User: My target is the phage gp6-like head-tail connector protein from Rhizobium rhizogenes: MLDPIDLVTLEAAKRRLRILHDDEDDSIQDMVTEASAAIIDYVKLDDDELAALSGIQQHTARLACLNLVKWLYNDKDGQLGVKVASGYLPESVTMGLHRIRMPALA

My starting minibinder is: SEEKKALELYKKNIKNNEKLLEKAKQIAKESKAGFLVETQIGEYTVYFFFDDDLNIDPIYLQDKNGKEFEASDLEKV

Folding the sequences together gives this model.
Amino acid sequence: MLDPIDLVTLEAAKRRLRILHDDEDDSIQDMVTEASAAIIDYVKLDDDELAALSGIQQHTARLACLNLVKWLYNDKDGQLGVKVASGYLPESVTMGLHRIRMPALA
Amino acid sequence: SEEKKALELYKKNIKNNEKLLEKAKQIAKESKAGFLVETQIGEYTVYFFFDDDLNIDPIYLQDKNGKEFEASDLEKV
């Protein structure tokens, strides 16, 4: 899956990080894009399924995305970034995502 | 209003479950992560989205038919 879909806005990410300046906007945007892609890949949603998420599901995905962005932003030596590239997501990111991957059998 | 009643019941219920919530807060503080609380208030399922500083934004209500609405007016209580 290579579609770069942002789950949160740059402004929402900056609010979570408590950043009021614009000096890091490009870097934070890159983190938003990376985090969004990792979550979408984890839940295995295609574009149509992403567009069909309910408000609760969208905010669940946004919560997971913001948690991951904060982890990436505070990653002192890049260790988390390497783990995320290999498919690791922290438990705080994944714990609510089951609300999105509800089986179609329902 | 239904939304005001739901918020009042939430405030009472979260206070009554303070021991369990304190354990969840400790885990959240260690990871510095936001989390979701789902609870039942009357016939509504209420979703509270906590950030990593324990602020709540947004609040959603879902009725028994699955219809969702954002509780922006509940923030004005």

Where does it sit?

Expert: Its strands and loops lie against a mostly helical site, including the target's Ile56, His59, Thr60, Asn67 and Arg99, with Arg16 nearby. Nothing here is measured in a lab: structures are computed, and each effect is judged from the predicted interface. Each mutant is compared with the template, the best binder so far.

User: I'm thinking about Ala33→Thr + Asp51→Trp + Glu68→Ile for the binder. Worth it?

Expert: Probably not; predicted binding falls sharply, with no reliable pose. Loop residues Ala33 and Asp51 only graze the target, but Glu68, on strand 4, hydrogen-bonds to the target's Ser54 and the backbone of Gly55 and Ile56. Isoleucine's side chain cannot do that, making it a suspect among the three.

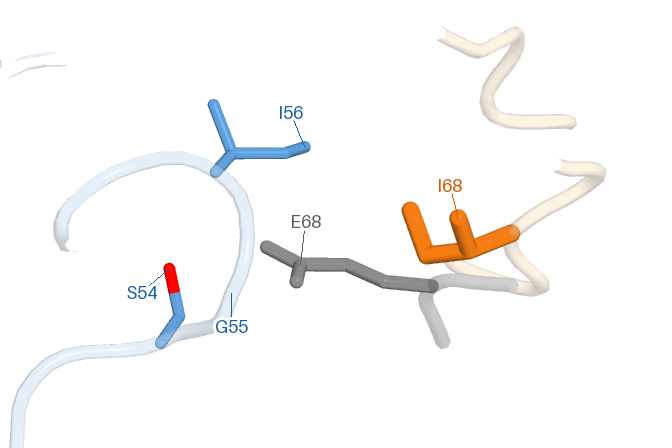
Glu68→Ile laid onto the template's pose near Ser54, Gly55 and Ile56, with the old side chain gray, the new one orange and target residues blue. Each close-up shows one of several predicted models, with close polar atoms joined by dashes; a bond that most other predictions lack is treated as absent in the text.

User: Is the Ala33→Phe mutant worth synthesizing for tighter binding?

Expert: Likely yes; predicted binding improves. Alanine only brushes the target's Asn67 and Ser92, whereas phenylalanine packs against both, plus Lys70 and Trp71. The ring presumably covers surface that a methyl group cannot reach. This becomes the template.

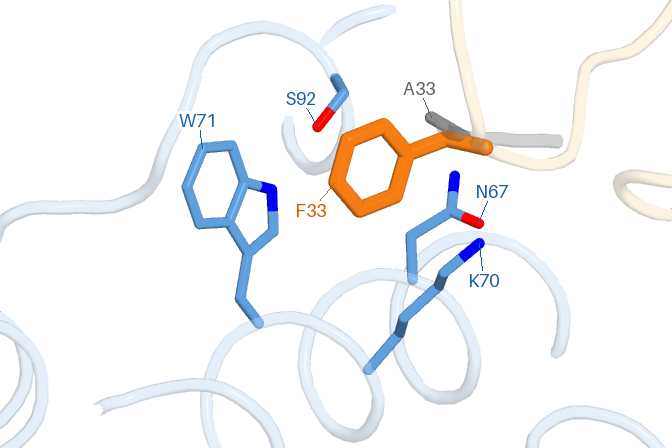
Ala33→Phe with the target's Asn67, Lys70, Trp71 and Ser92.

User: Would you expect Ile14→Val + Tyr47→Phe to destabilise the complex?

Expert: No, it is predicted to be stabilised. Position 14, in helix 1, makes no lasting target contact. On strand 2, either ring at 47 rests against the target's Ile56 and Arg99. Dropping the hydroxyl may suit that nonpolar contact, but neither change is tested alone. Both enter the template.

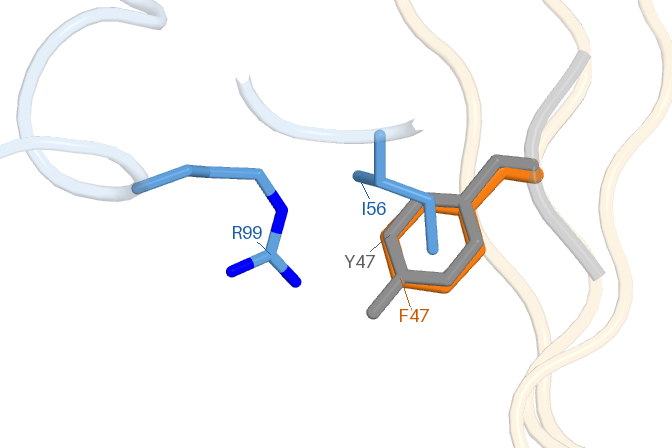
Tyr47→Phe with the target's Ile56 and Arg99.

User: Would it bind better or worse after Asn13→Tyr + Pro58→Ala?

Expert: Much worse, the prediction says. Position 13, in helix 1, stays off the target, and 58, on strand 3, still meets the target's His59. Elsewhere, the binder's Phe33 leaves the target's Asn67 and Lys70, and its Lys32 trades a backbone hydrogen bond to Lys70 for a salt bridge with Glu91. The loop seems to shift.

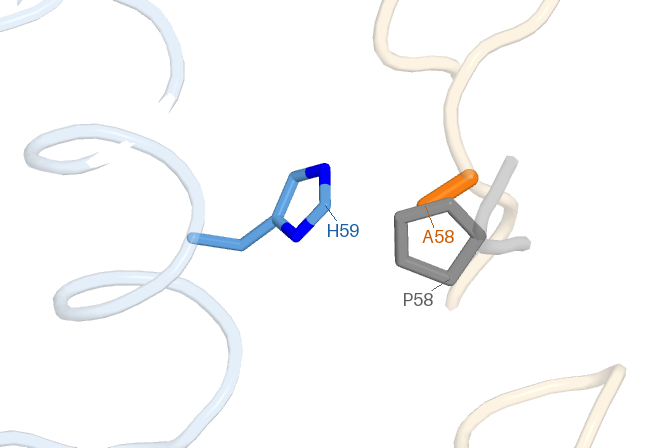
Pro58→Ala with the target's His59.

User: Does Leu9→Phe + Lys19→Ala + Gln40→Pro give the target a stronger partner?

Expert: No, a far weaker one is predicted. None of these positions, in helix 1, helix 2 and strand 1, holds a target contact, yet the binder's Phe33 moves to the target's Thr60, Leu63 and Ala64. Proline lacks a backbone NH and may distort strand 1, though that is inference.

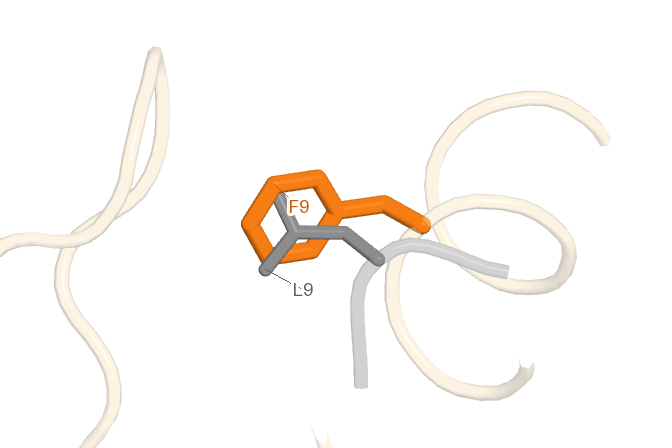
Leu9→Phe, with no target residue close enough to draw.

User: Is Phe35→Tyr + Phe49→Tyr worth a try?

Expert: Probably not; a large drop in binding is predicted. Loop residue 35 packs more fully on the target's Leu63, and Tyr49, on strand 2, adds hydrogen bonds to the target's Thr60 and Ile56 backbone. But the binder's Lys32 and Gly34 lose backbone hydrogen bonds to the target's Lys70 and Asn67. Accommodating the hydroxyls may displace that loop.

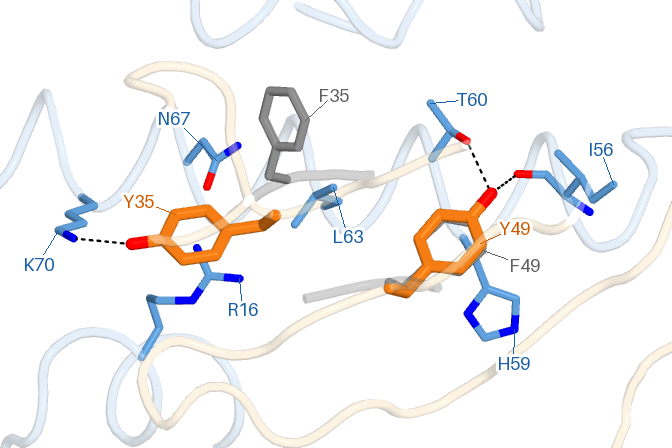
Phe35→Tyr + Phe49→Tyr amid target residues including Ile56, His59, Thr60 and Leu63.

User: Is Pro58→Ala alone worth making for tighter binding?

Expert: No, it is predicted to bind much worse. Alanine now only skims the target's His59, and the binder's Phe33 again leaves Asn67 and Lys70 on the target. Proline's rigidity may help position this template, and losing it could account for the earlier drop with Asn13→Tyr.

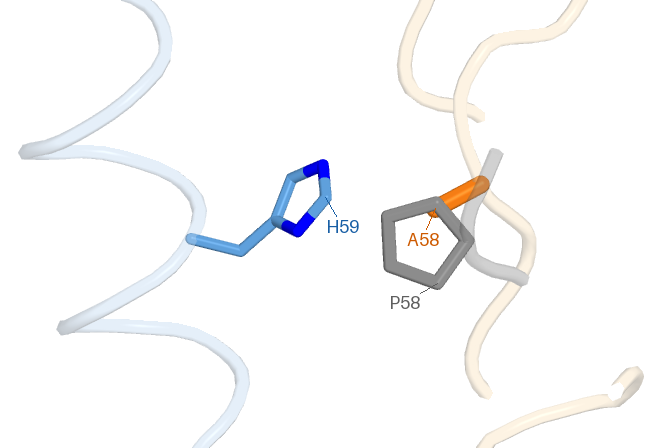
Pro58→Ala on its own, beside the target's His59.

User: Would Pro58→Ala + Asp73→Glu destabilise the complex?

Expert: Yes, heavily, in the prediction. Position 73, in helix 3, is off the interface, and Ala58 hardly reaches the target's His59. The binder's Lys32 and Gly34 lose their backbone hydrogen bonds, and Asp52 its salt bridge to the target's Arg18. Lengthening the acid at 73 offers no rescue.

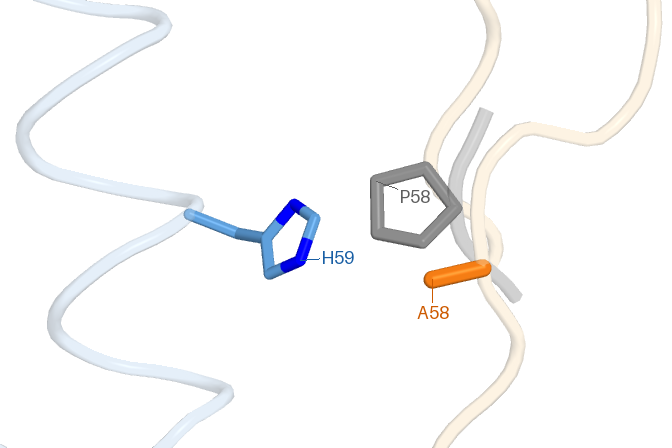
Pro58→Ala in the double mutant, beside the target's His59.

User: Better or worse after Leu36→Val + Phe50→His?

Expert: Predicted binding is far worse. These residues, on strands 1 and 2, only graze the target's Leu63 before and after, but the binder's Asp52 loses its salt bridge to the target's Arg16. A smaller residue at 36 or a more polar one at 50 might unsettle the sheet.

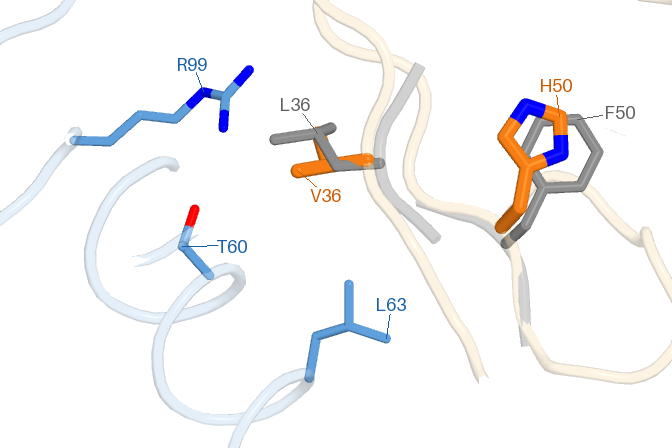
Leu36→Val + Phe50→His with the target's Thr60, Leu63 and Arg99.

User: Could you check whether Phe33→Tyr + Val77→Leu makes a stronger partner?

Expert: No, an equivalent one is expected. Tyrosine keeps the ring's contacts with the target's Asn67, Lys70, Trp71 and Ser92, so the hydroxyl seems tolerated. The binder's last residue, 77, stays clear of the target. The template keeps Phe33 and Val77.

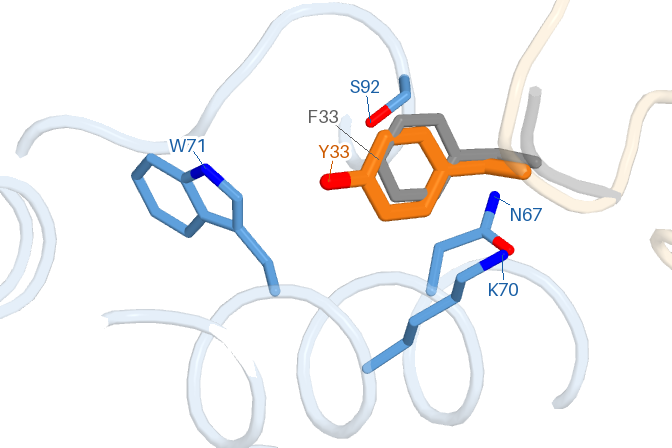
Phe33→Tyr with the target's Asn67, Lys70, Trp71 and Ser92.

User: What about Lys11→Arg + Val37→Ala + Ile41→Leu? Worth it?

Expert: Probably not; binding is predicted to fall. Position 11 is in helix 1, and 37 and 41 are on strand 1. None engages the target before or after, so the contacts leave this unexplained.

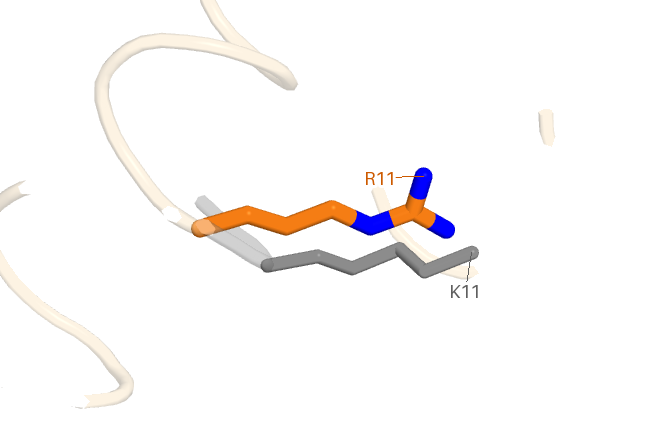
Lys11→Arg, with no target residue within drawing range.

User: Should I synthesize Phe47→Arg + Glu68→Lys for tighter binding?

Expert: No, predicted binding collapses, leaving no dependable pose. Arginine would replace a ring lying on the target's Ile56 and Arg99, bringing like charges together. Lysine cannot accept the hydrogen bonds that Glu68 takes from the target's backbone. Either could be responsible.

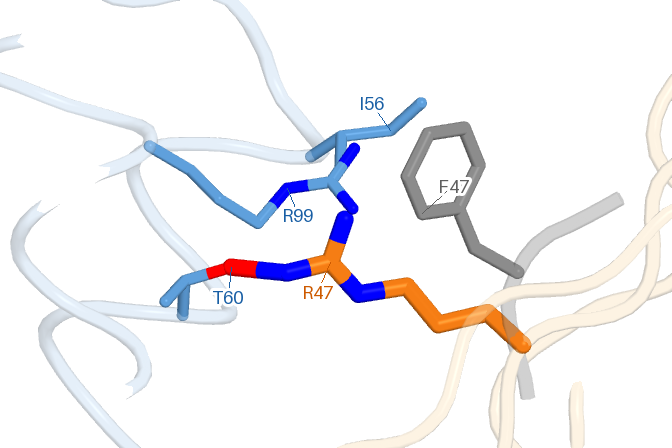
Phe47→Arg with the target's Ile56, Thr60 and Arg99.

User: Do you expect Lys4→Leu + Val37→Ala + Pro58→Ala to destabilise the complex?

Expert: No, the computed complex is more stable, and all three enter the template. Positions 4, in helix 1, and 37 stay off the target, while Ala58 packs on the target's His59. The binder's Phe33 swaps its packing on the target's Asn67 and Lys70 for Thr60 and Leu63, and its Lys32 meets the target's Met95.

A similar shift appears in a weaker mutant, so it cannot explain the gain by itself. Since Pro58→Ala alone is harmful, its effect evidently depends on the accompanying changes.

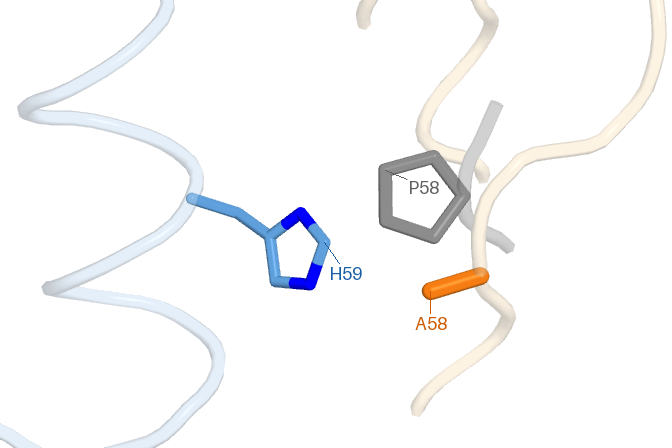
Pro58→Ala in the triple mutant, beside the target's His59.

User: Would binding be better or worse with Phe49→Gln + Asp52→Gly + Asp57→Ser?

Expert: Far worse in the prediction, which finds no convincing pose. Phe49 covers the target's Ile56, His59 and Leu63, a surface that polar glutamine probably suits less. Loop residue Asp52 pairs with the target's Arg16, which glycine cannot do. Asp57, on strand 3, only brushes His59, so the first two changes are likelier causes.

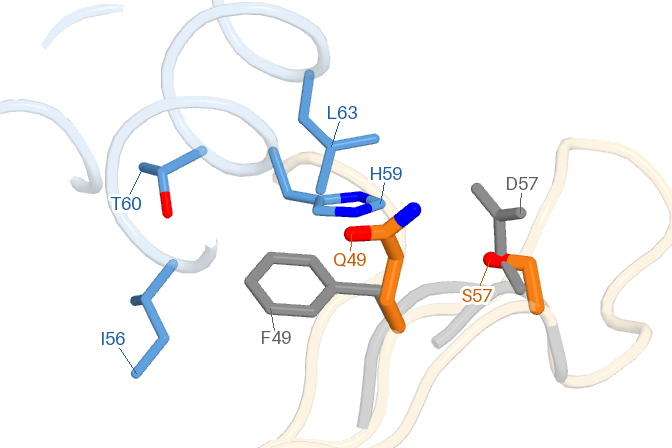
Phe49→Gln + Asp57→Ser laid onto the template's pose, with the target's Ile56, His59, Thr60 and Leu63.

User: Does the target get a stronger partner with Glu70→Lys + Asp73→Glu?

Expert: No, a comparable one is predicted. Neither position, on strand 4 and helix 3, holds a target contact, which may be why a charge reversal is tolerated. The binder's Tyr60 gains a hydrogen bond to the target's His59 without evident benefit. The template stands.

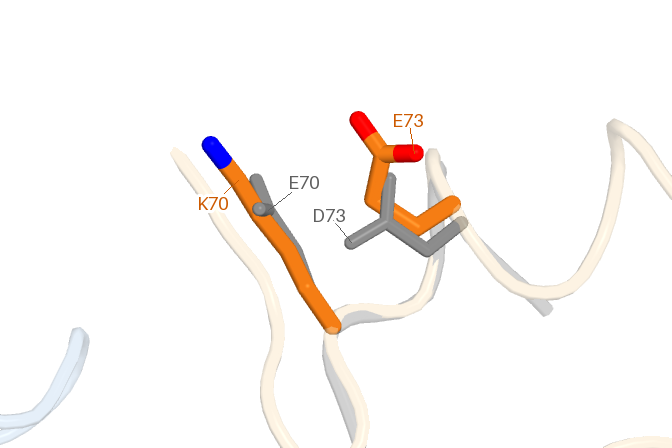
Glu70→Lys + Asp73→Glu, with no target residue near enough to show.

User: I'm considering Leu9→Phe by itself. Worth it?

Expert: Not for binding; no real change is expected, so Leu9 stays. Position 9 remains off the interface, though the binder's Phe33 adds contact with the target's Val93. This points toward Lys19→Ala or Gln40→Pro in the earlier loss, but the template has changed since.

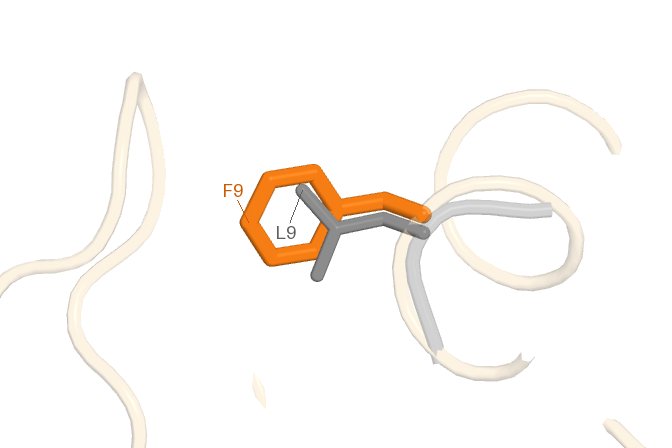
Leu9→Phe alone, with no target residue in drawing range.

User: Is Tyr60→Glu + Glu68→Phe worth synthesizing for a tighter complex?

Expert: No, predicted binding drops steeply and no pose is credible. Tyr60, on strand 3, lies against the target's Gly55, Ile56 and His59, and Glu68 hydrogen-bonds just alongside. The mutant puts a charge where a ring packs and a ring where an acid bonds, probably suiting neither spot.

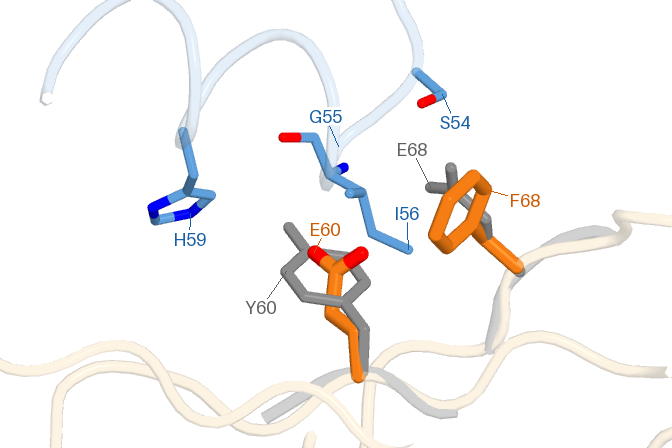
Tyr60→Glu + Glu68→Phe laid onto the template's pose, with the target's Ser54, Gly55, Ile56 and His59.

User: Which design comes out best?

Expert: The one carrying Lys4→Leu + Ile14→Val + Ala33→Phe + Val37→Ala + Tyr47→Phe + Pro58→Ala. It is predicted to bind far better than the start, with a confidently modelled interface: SEELKALELYKKNVKNNEKLLEKAKQIAKESKFGFLAETQIGEYTVFFFFDDDLNIDAIYLQDKNGKEFEASDLEKV

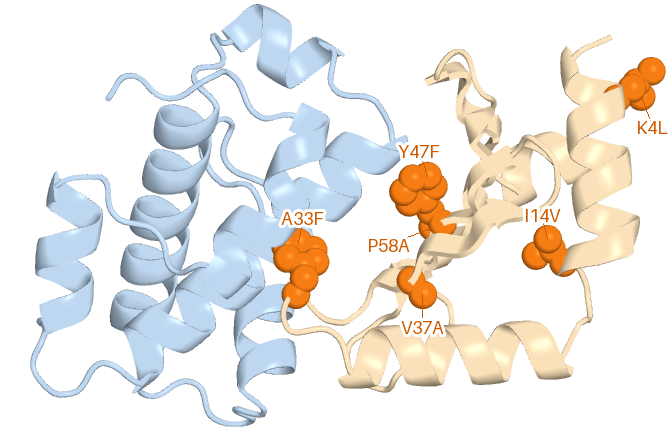
The final complex, with the target pale blue, the binder pale orange and side chains that differ from the start as orange spheres.

User: So what does this target want from a binder?

Expert: The predictions favor aromatic rings along its helical face. The clearest case is binder position 33, where phenylalanine beats alanine and finally rests on the target's Thr60, Leu63, Ala64 and Gly96. The binder's Phe35, Phe47, Phe49 and Tyr60 extend the packing across the target's Leu63, Ile56 and His59.

Around those rings, the modelled interface uses binder acids: Glu38 for the target's Arg99, Asp52 for Arg16, Asp53 for Arg18, and Glu68 for Ser54 and the adjoining backbone. Every mutant replacing Glu68 loses its pose, though always alongside other changes.

The predictions argue against charged or polar replacements for the rings at 47, 49 and 60, tyrosines at 35 and 49 together, and removing the acids at 52 and 68, although all that evidence comes from combined changes. Pro58→Ala is favored only together with Lys4→Leu + Val37→Ala, so even positions away from the target need judging in context.